Antibody variants against a cupin domain

The target was a cupin type-2 domain-containing protein, possibly just one domain of it, with this sequence: MKTFKMISISLLGLFLALSANVRAQDPITAAPNVYKKVILDNDKVRVMQVEFAPGDVAPWHSHPDHFAYALTDGKLEITDKDKSPVVAEIKAGEALFLNATTHMAKNIGETTLKMIVTELKATKKN

The site was a largely hydrophobic surface of beta strands and adjoining loop residues, with a few charged side chains. Facing it was an antibody Fv, which started as: VH: EVQLVQSGAEVKKPGASVKVSCKASGYNFTKYIMHWVRQAPGQGLEWIGGIFPAIDLAVYRRKFQGRVTMTADTSTSTVYMELSSLRSEDTAVYYCARLYPFGENDVWGQGTLVTVSS VL: DVQVTQSPSSLSASVGDRVTITCRSSQSFTFSGSDNFLSWYLHKPGKAPQLLIYEASTRASGVPDRFSGSGSGTDFTLTISSLQPEDFATYYCMQQFIFTYTFGQGTKVEIK

Computed backbone of the complex, before any changes:
């Protein structure tokens, strides 16, 4: 069962990764280990609880214009698409505004980093 | 040294609006939420809302939604809170504050007395 | 909106007394099982509120050891082990939820 499950999970993982590449730019589906839940979703914003344990990696995902509000100190290595990694030192209480991007991030610090990430929505035409 | 300096006391009639300012100095203004808290006479502290200055985005307590507007001017490191359709119950001291979620070192403004009377 | 209730609303005490104030929140803000986004403030007339305790139990810098906080979830306690003359004030708990804050109604500690 372990060998069969591992093979099945590997094949299912590949299939889900290909399907998830179409949808996996969304942080909730691409990085569920880090984007823990949606706290608020309305016509102006989507607000998410974010937690990086030491060494955690948020795989490649995409955001519209967004900001991160730090609840703790922390240290992230952030790699934007087609760019070199950048180290961000984060202080509790700081809000960092970030343009729309596709990136990955790793907690390279020794403590758990907790953040609120807020995605800004374009003006809706309803 | 971090400081928050508020505009002076205001006297208003019911139905009017008031706009209170809060000028920040000694820190990177755009990196921190600015909060507004009030205390009516004989009452407790009441959180009104907070603003993210970098993107001029505010979140308000539900009871104030529709009557309060918070804005920021990054060129002067100043936030504003405007409260409309004033009632006598809005008589209070209004504070701006930089509050920390997991940290210490809150910074409070000196308070602005707003009196609403006929 | 989160609702926060303090008990008692007021109390009378003498210098040297042990004082206990409780705070109950209608919901909590949780990260990985942590739900201790509860702070305690001291407030005197004509002064800005002063942070005493954050994360339920961590004393702010410069706050005397006689102040302690405890609790988790939705139930929290502030204890003053030996009341001093400067401790006669109104005390507030404050629950953070995401970007929003809710203060308890306050506990006035008066000299007996």
């Amino acid at each position: 069962m372990k060998t069969f499950k591992m093979i099945s999970i590997s094949l299912l993982g590949l299939f889900l990764a290909l399907s998830a590449n179409v949808r996996a730019q969304d942080p909730i589906t691409a990085a569920p280990n880090v984007y823990k839940k949606v706290i608020l979703d309305n016509d102006k914003v989507r607000v998410m609880q974010v937690e990086f344990a030491p060494g955690d990696v948020a795989p490649w995902h995409s955001h519209p214009d967004h900001f991160a509000y730090a609840l703790t100190d922390g240290k992230l290595e952030i790699t934007d698409k087609d760019k070199s990694p950048v180290v961000a030192e984060i202080k509790a209480g700081e809000a960092l505004f970030l343009n729309a991007t596709t990136h990955m991030a790793k907690n390279i610090g020794e403590t758990t980093l907790k953040m609120i990430v807020t995605e800004l929505k374009a003006t809706k035409k309803n | 040294e971090v400081q928050l300096v508020q505009s002076g006391a205001e006297v208003k009639k019911p139905g009017a609006s008031v706009k209170v300012s809060c000028k920040a100095s000694g820190y990177n203004f755009t990196k921190y939420i600015m909060h507004w808290v009030r205390q009516a006479p004989g009452q407790g502290l009441e959180w009104i809302g907070g603003i993210f200055p970098a993107i001029d985005l505010a979140v308000y307590r539900r009871k104030f939604q529709g009557r309060v507007t918070m804005t920021a001017d990054t060129s002067t490191s100043t936030v504003y809170m405007e409260l409309s359709s004033l009632r006598s119950e809005d008589t209070a001291v209004y504070y701006c504050a930089r509050l920390y979620p997991f940290g210490e070192n809150d910074v409070w403004g000196q308070g602005t007395l707003v009196t609403v009377s006929s | 909106d989160v609702q926060v209730t303090q008990s008692p609303s007021s109390l009378s005490a003498s210098v040297g007394d042990r004082v206990t104030i409780t705070c109950r929140s209608s919901q909590s803000f949780t990260f990985s099982g942590s739900d201790n986004f509860l702070s305690w403030y001291l407030h005197k007339p004509g002064k800005a509120p002063q942070l005493l305790i954050y994360e339920a139990s961590t004393r702010a810098s410069g706050v005397p050891d006689r102040f302690s906080g405890s609790g988790s979830g939705t139930d929290f306690t502030l204890t003053i082990s030996s009341l001093q003359p400067e401790d006669f004030a109104t005390y507030y708990c404050m629950q953070q939820f995401i970007f929003t804050y809710t203060f308890g109604q306050g506990t006035k500690v008066e000299i007996k």

All the structures and binding effects here were predicted by computer, and none was measured. H: and L: mark the antibody's heavy and light chains, each numbered sequentially, and residues without a prefix are the target's. Each design was built on the running best and compared with it.

The first design put tryptophan in place of L:Phe37, a CDR-L1 residue that rested against Leu71. It ranked worse than the start. The complex could not be modelled reliably, so crowding by the larger ring was only a guess.

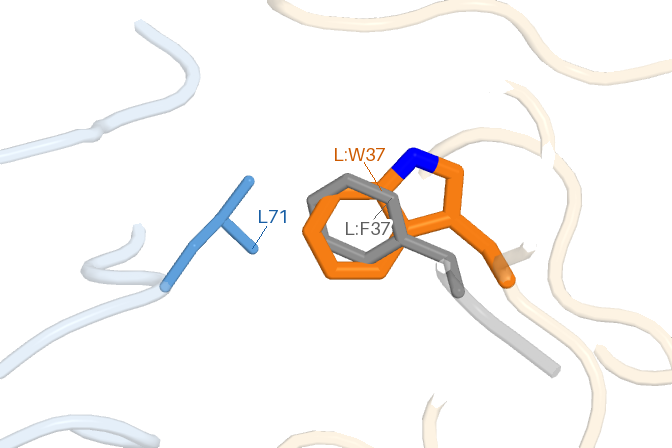
Tryptophan (orange) in place of L:Phe37 (gray), with the target's Leu71 (blue). Each close-up shows one of several predicted models, with close polar atoms joined by dashes; the discussion ignores those that don't recur across predictions.

Next came glutamate in place of H:Pro101, in CDR-H3, which had no consistent contact with the target. This design underperformed in silico. No dependable binding arrangement emerged, though the proline may have been helping to shape the loop.

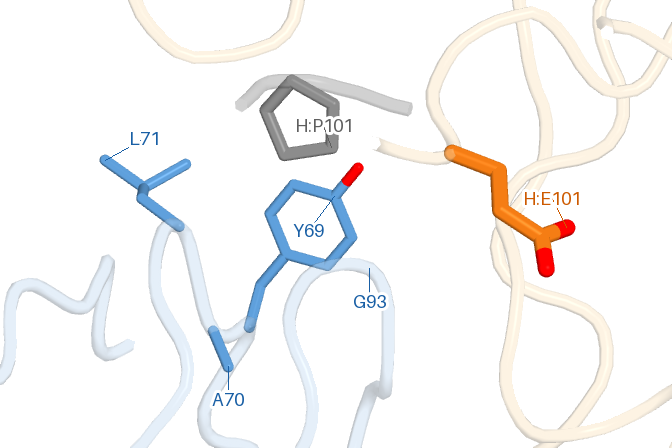
Glutamate in place of H:Pro101, overlaid on the earlier design's pose, with Tyr69, Leu71 and Gly93.

One position back, threonine went in place of H:Tyr100, whose ring lay against Ala92. The design ranked better and became the running best. Threonine only grazed Gly93, so added contact did not explain the gain; perhaps a smaller side chain fitted more easily here.

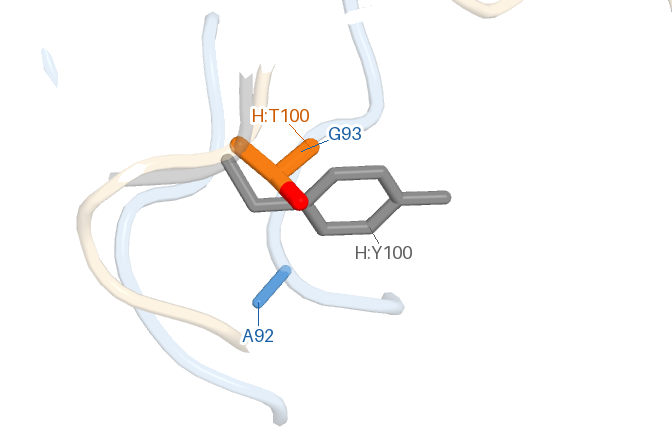
Threonine in place of H:Tyr100, with Ala92 and Gly93.

The same loop then received threonine in place of H:Gly103, which had made no lasting contact. This ranked far better and was carried forward. The threonine settled against Ala92, while H:Ile55 lost touch with Phe67. It plausibly supplied packing that glycine could not, and may also have stiffened the loop.

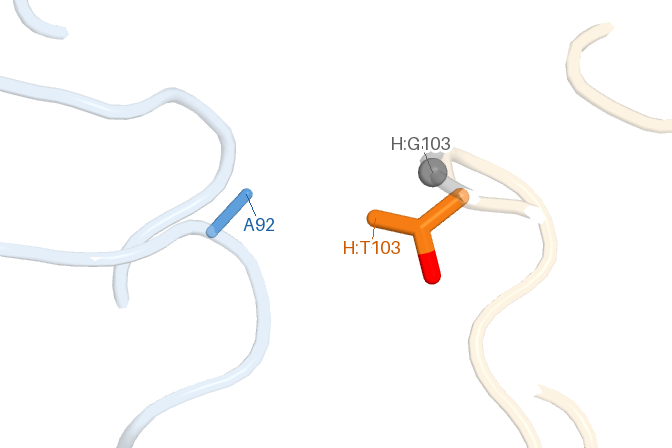
Threonine in place of H:Gly103, with Ala92.

Between those threonines, tyrosine went in place of H:Phe102, which sat against Tyr69, Leu71, Ala92 and Gly93. The result ranked far worse. Tyrosine kept only Leu71 of those partners and picked up Thr72. Elsewhere H:Phe52 came off Leu96 and Phe97, although H:Ile55 regained Phe67. A hydroxyl needs room and is costly to bury, which may have displaced the ring.

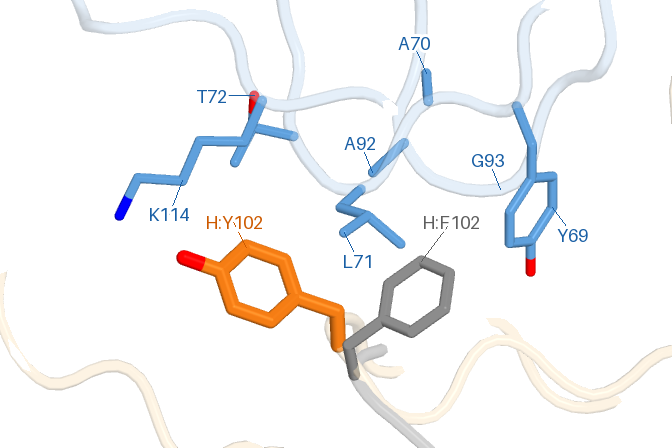
Tyrosine in place of H:Phe102, with Tyr69, Leu71, Thr72, Ala92 and Gly93.

Another design paired serine in place of H:Tyr32 with histidine in place of L:Tyr101. The former tyrosine, in CDR-H1, lay over Gly93 and Glu94 and hydrogen-bonded to Glu94; the latter, in CDR-L3, brushed Tyr69. The ranking hardly moved, and neither change was kept. Neither new residue held a contact, and the backbone hydrogen bond between L:Ser32 and Lys114 disappeared, suggesting that these interactions contributed little.

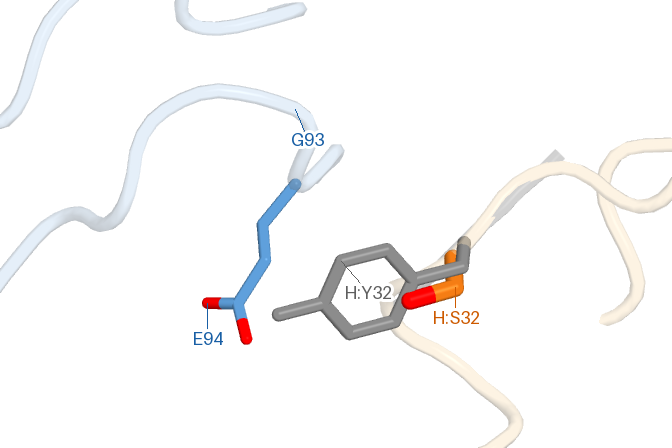
Serine in place of H:Tyr32, with Gly93 and Glu94.

Then came glutamate in place of H:Thr100, which skimmed Tyr69 and Gly93, together with proline in place of L:Ile98, which met Ile39 from CDR-L3. The pair underperformed by a wide margin in silico. Proline still met Ile39, glutamate lightly touched Tyr69, Ala92 and Gly93, and L:Ser32 lost its bond to Lys114. An unpartnered charge at the interface was a plausible cost, but this design could not separate the two changes.

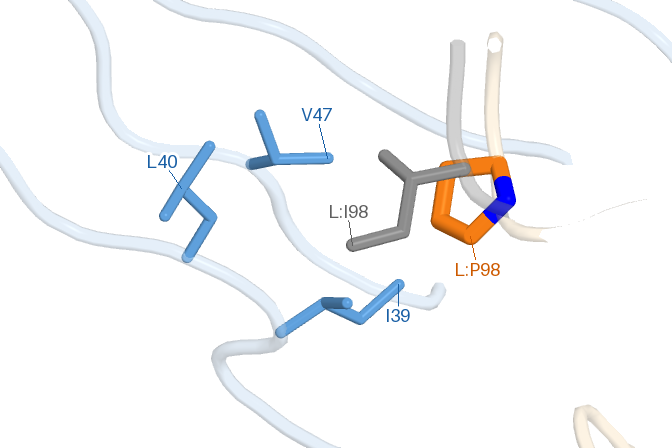
Proline in place of L:Ile98, with Ile39, Leu40 and Val47.

In CDR-H1, serine went in place of H:Lys31, which leaned on Glu94 and shared a backbone-to-backbone hydrogen bond with Ala95. That design ranked worse. The backbone bond survived, but the Glu94 contact did not. L:Tyr101 gained a hydrogen bond to Tyr69, while H:Leu57, L:Phe31 and L:Ser32 shed contacts. Lysine's length and positive charge probably suited its acidic neighbor better.

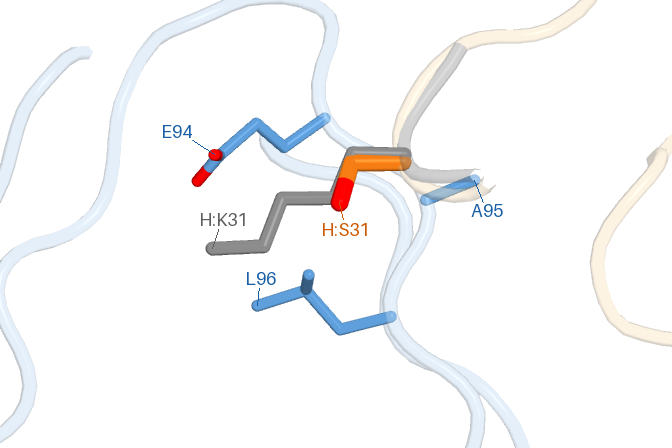
Serine in place of H:Lys31, with Glu94, Ala95 and Leu96.

Over in CDR-L1, tyrosine was tried in place of L:Ser32, which hydrogen-bonded to Glu51 and had that backbone bond to Lys114. It ranked far worse. There was no trustworthy model of the complex to explain why, but a bulky ring may not have fitted where serine made close polar contacts.

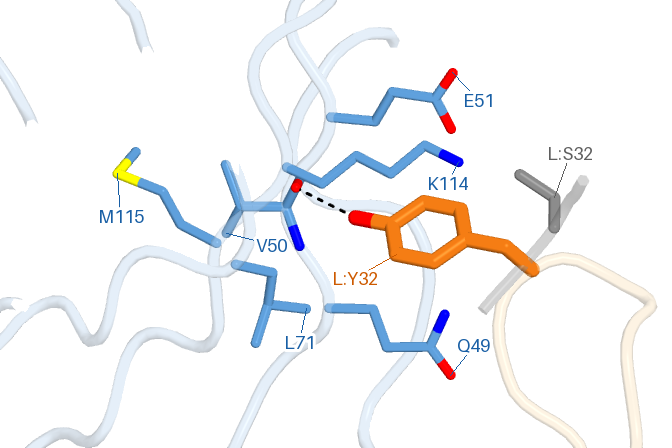
Tyrosine in place of L:Ser32, with Gln49, Glu51 and Lys114.

The next design combined tyrosine in place of H:Phe102, the ring against Tyr69, Leu71, Ala92 and Gly93, with leucine in place of L:Phe99, which touched Phe67 from CDR-L3. It underperformed heavily in silico. Leucine still reached Phe67, whereas tyrosine held only Leu71. Since that tyrosine had ranked far worse alone, it could account for the result, leaving leucine's effect unknown.

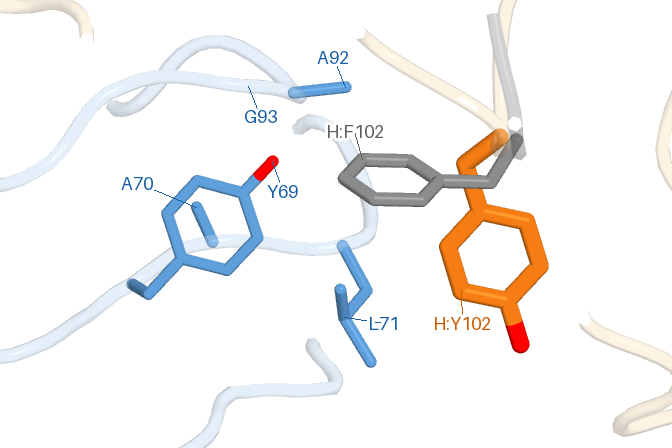
Tyrosine in place of H:Phe102, with Tyr69, Leu71, Ala92 and Gly93.

Valine then went in place of L:Phe37, the CDR-L1 ring resting on Leu71. This ranked far worse than the running best. Valine made no stable contact, H:Phe102 slipped off Tyr69 and Gly93, and L:Ser32 lost Lys114, although H:Lys31 and H:Thr100 gained some packing. With tryptophan also disfavored, phenylalanine seemed to offer enough reach without excess bulk.

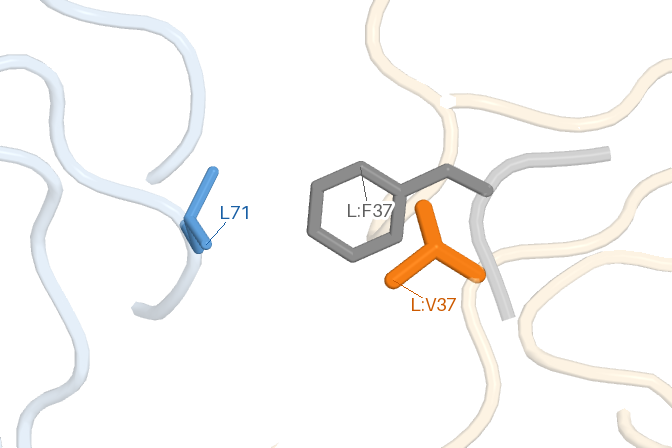
Valine in place of L:Phe37, with Leu71.

Alanine was tried in place of H:Tyr32, which covered Gly93 and Glu94 and hydrogen-bonded to the latter. The design ranked about level, and the running best stood. Alanine kept none of those contacts, reinforcing the inference that this ring was dispensable, however engaged it looked.

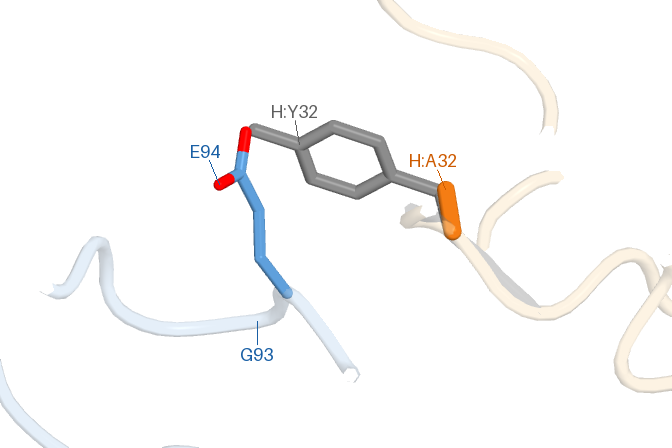
Alanine in place of H:Tyr32, with Gly93 and Glu94.

Next door, glycine went in place of H:Lys31, the residue lying along Glu94 and bonded to the backbone of Ala95. The design ranked far worse. As with serine, the backbone bond remained and the Glu94 contact vanished. Other contacts rearranged, including H:Phe52 leaving Leu96. Glycine may have added unwanted flexibility to the cost of losing lysine's side chain.

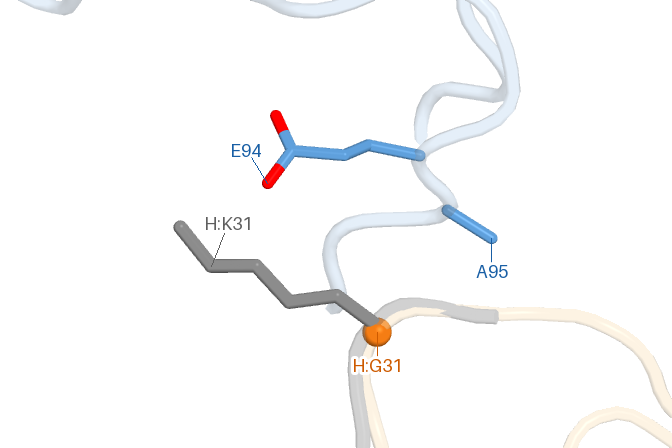
Glycine in place of H:Lys31, with Glu94 and Ala95.

Back in CDR-H3, phenylalanine went in place of H:Leu99, which just reached Tyr69. The ranking was essentially unchanged, and leucine stayed. The ring found no regular partner on the target, and L:Ser32 lost its Lys114 bond. Either hydrophobic side chain appeared acceptable at this marginal position.

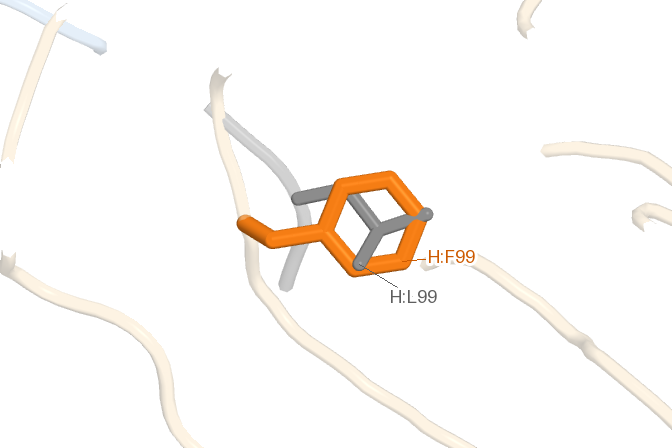
Phenylalanine in place of H:Leu99, with no target residue near enough to draw.

In CDR-L3, a design combined phenylalanine in place of L:Gln96, which grazed Tyr69, with proline in place of L:Ile98, which touched Ile39. It outperformed the running best in silico, and both changes were kept. Phenylalanine packed against Tyr69 and Ile116, and proline against Ile39 and Ile116, while L:Phe31 gave up Ile116 and L:Ser32 its Lys114 bond. Fuller coverage of this hydrophobic patch was a likely reason, though neither change could be credited alone. Proline's presence here also pointed toward glutamate as the trouble in the earlier pairing, without proving it.

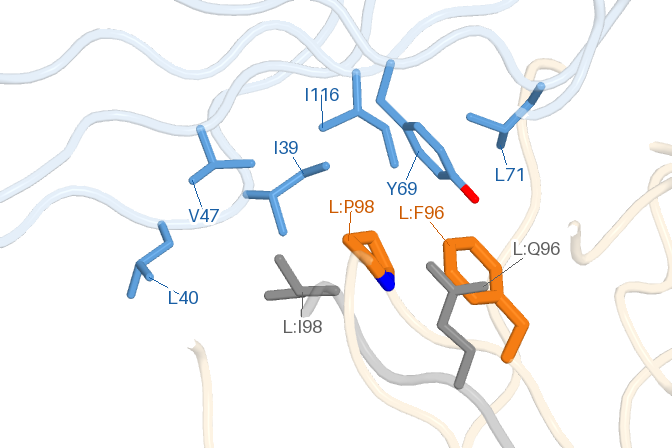
Phenylalanine in place of L:Gln96 and proline in place of L:Ile98, with Ile39, Tyr69 and Ile116.

That design was the best overall, carrying H:Thr100, H:Thr103, L:Phe96 and L:Pro98. It ranked far better than the start, and its interface was predicted with confidence. Its sequence was: VH: EVQLVQSGAEVKKPGASVKVSCKASGYNFTKYIMHWVRQAPGQGLEWIGGIFPAIDLAVYRRKFQGRVTMTADTSTSTVYMELSSLRSEDTAVYYCARLTPFTENDVWGQGTLVTVSS VL: DVQVTQSPSSLSASVGDRVTITCRSSQSFTFSGSDNFLSWYLHKPGKAPQLLIYEASTRASGVPDRFSGSGSGTDFTLTISSLQPEDFATYYCMQFFPFTYTFGQGTKVEIK

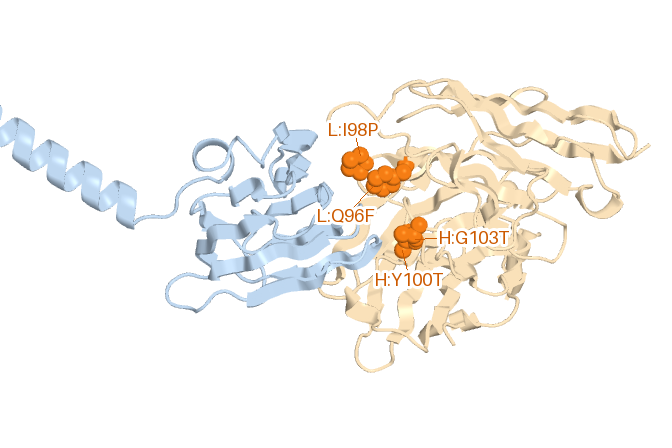
The final complex, with the target pale blue, the antibody pale orange and side chains differing from the start as orange spheres.

So what did this target want? The predictions favored aromatic and other nonpolar side chains across its hydrophobic face: H:Phe102 and L:Phe37 on Leu71, and the pair L:Phe96 and L:Pro98 over Tyr69, Ile116 and Ile39. H:Phe52, H:Ile55, H:Leu57 and L:Phe99 covered Phe67, and L:Phe31 stretched from Leu71 to Glu51, although none of these was varied alone. Near Ala92 and Gly93, the favored choices were the compact, neutral H:Thr100 and H:Thr103. Among the charged residues, the models favored H:Lys31 beside Glu94 and little L:Ser32 bonded to Glu51, and showed an untested salt bridge from L:Asp35 to Lys114.

The predictions argued against adding a hydroxyl to H:Phe102, resizing L:Phe37, enlarging L:Ser32, shortening H:Lys31, or putting glutamate in place of H:Pro101 and probably H:Thr100. By contrast, H:Tyr32 and H:Leu99 tolerated the changes tried, so a contact seen in a model was not always one the ranking depended on.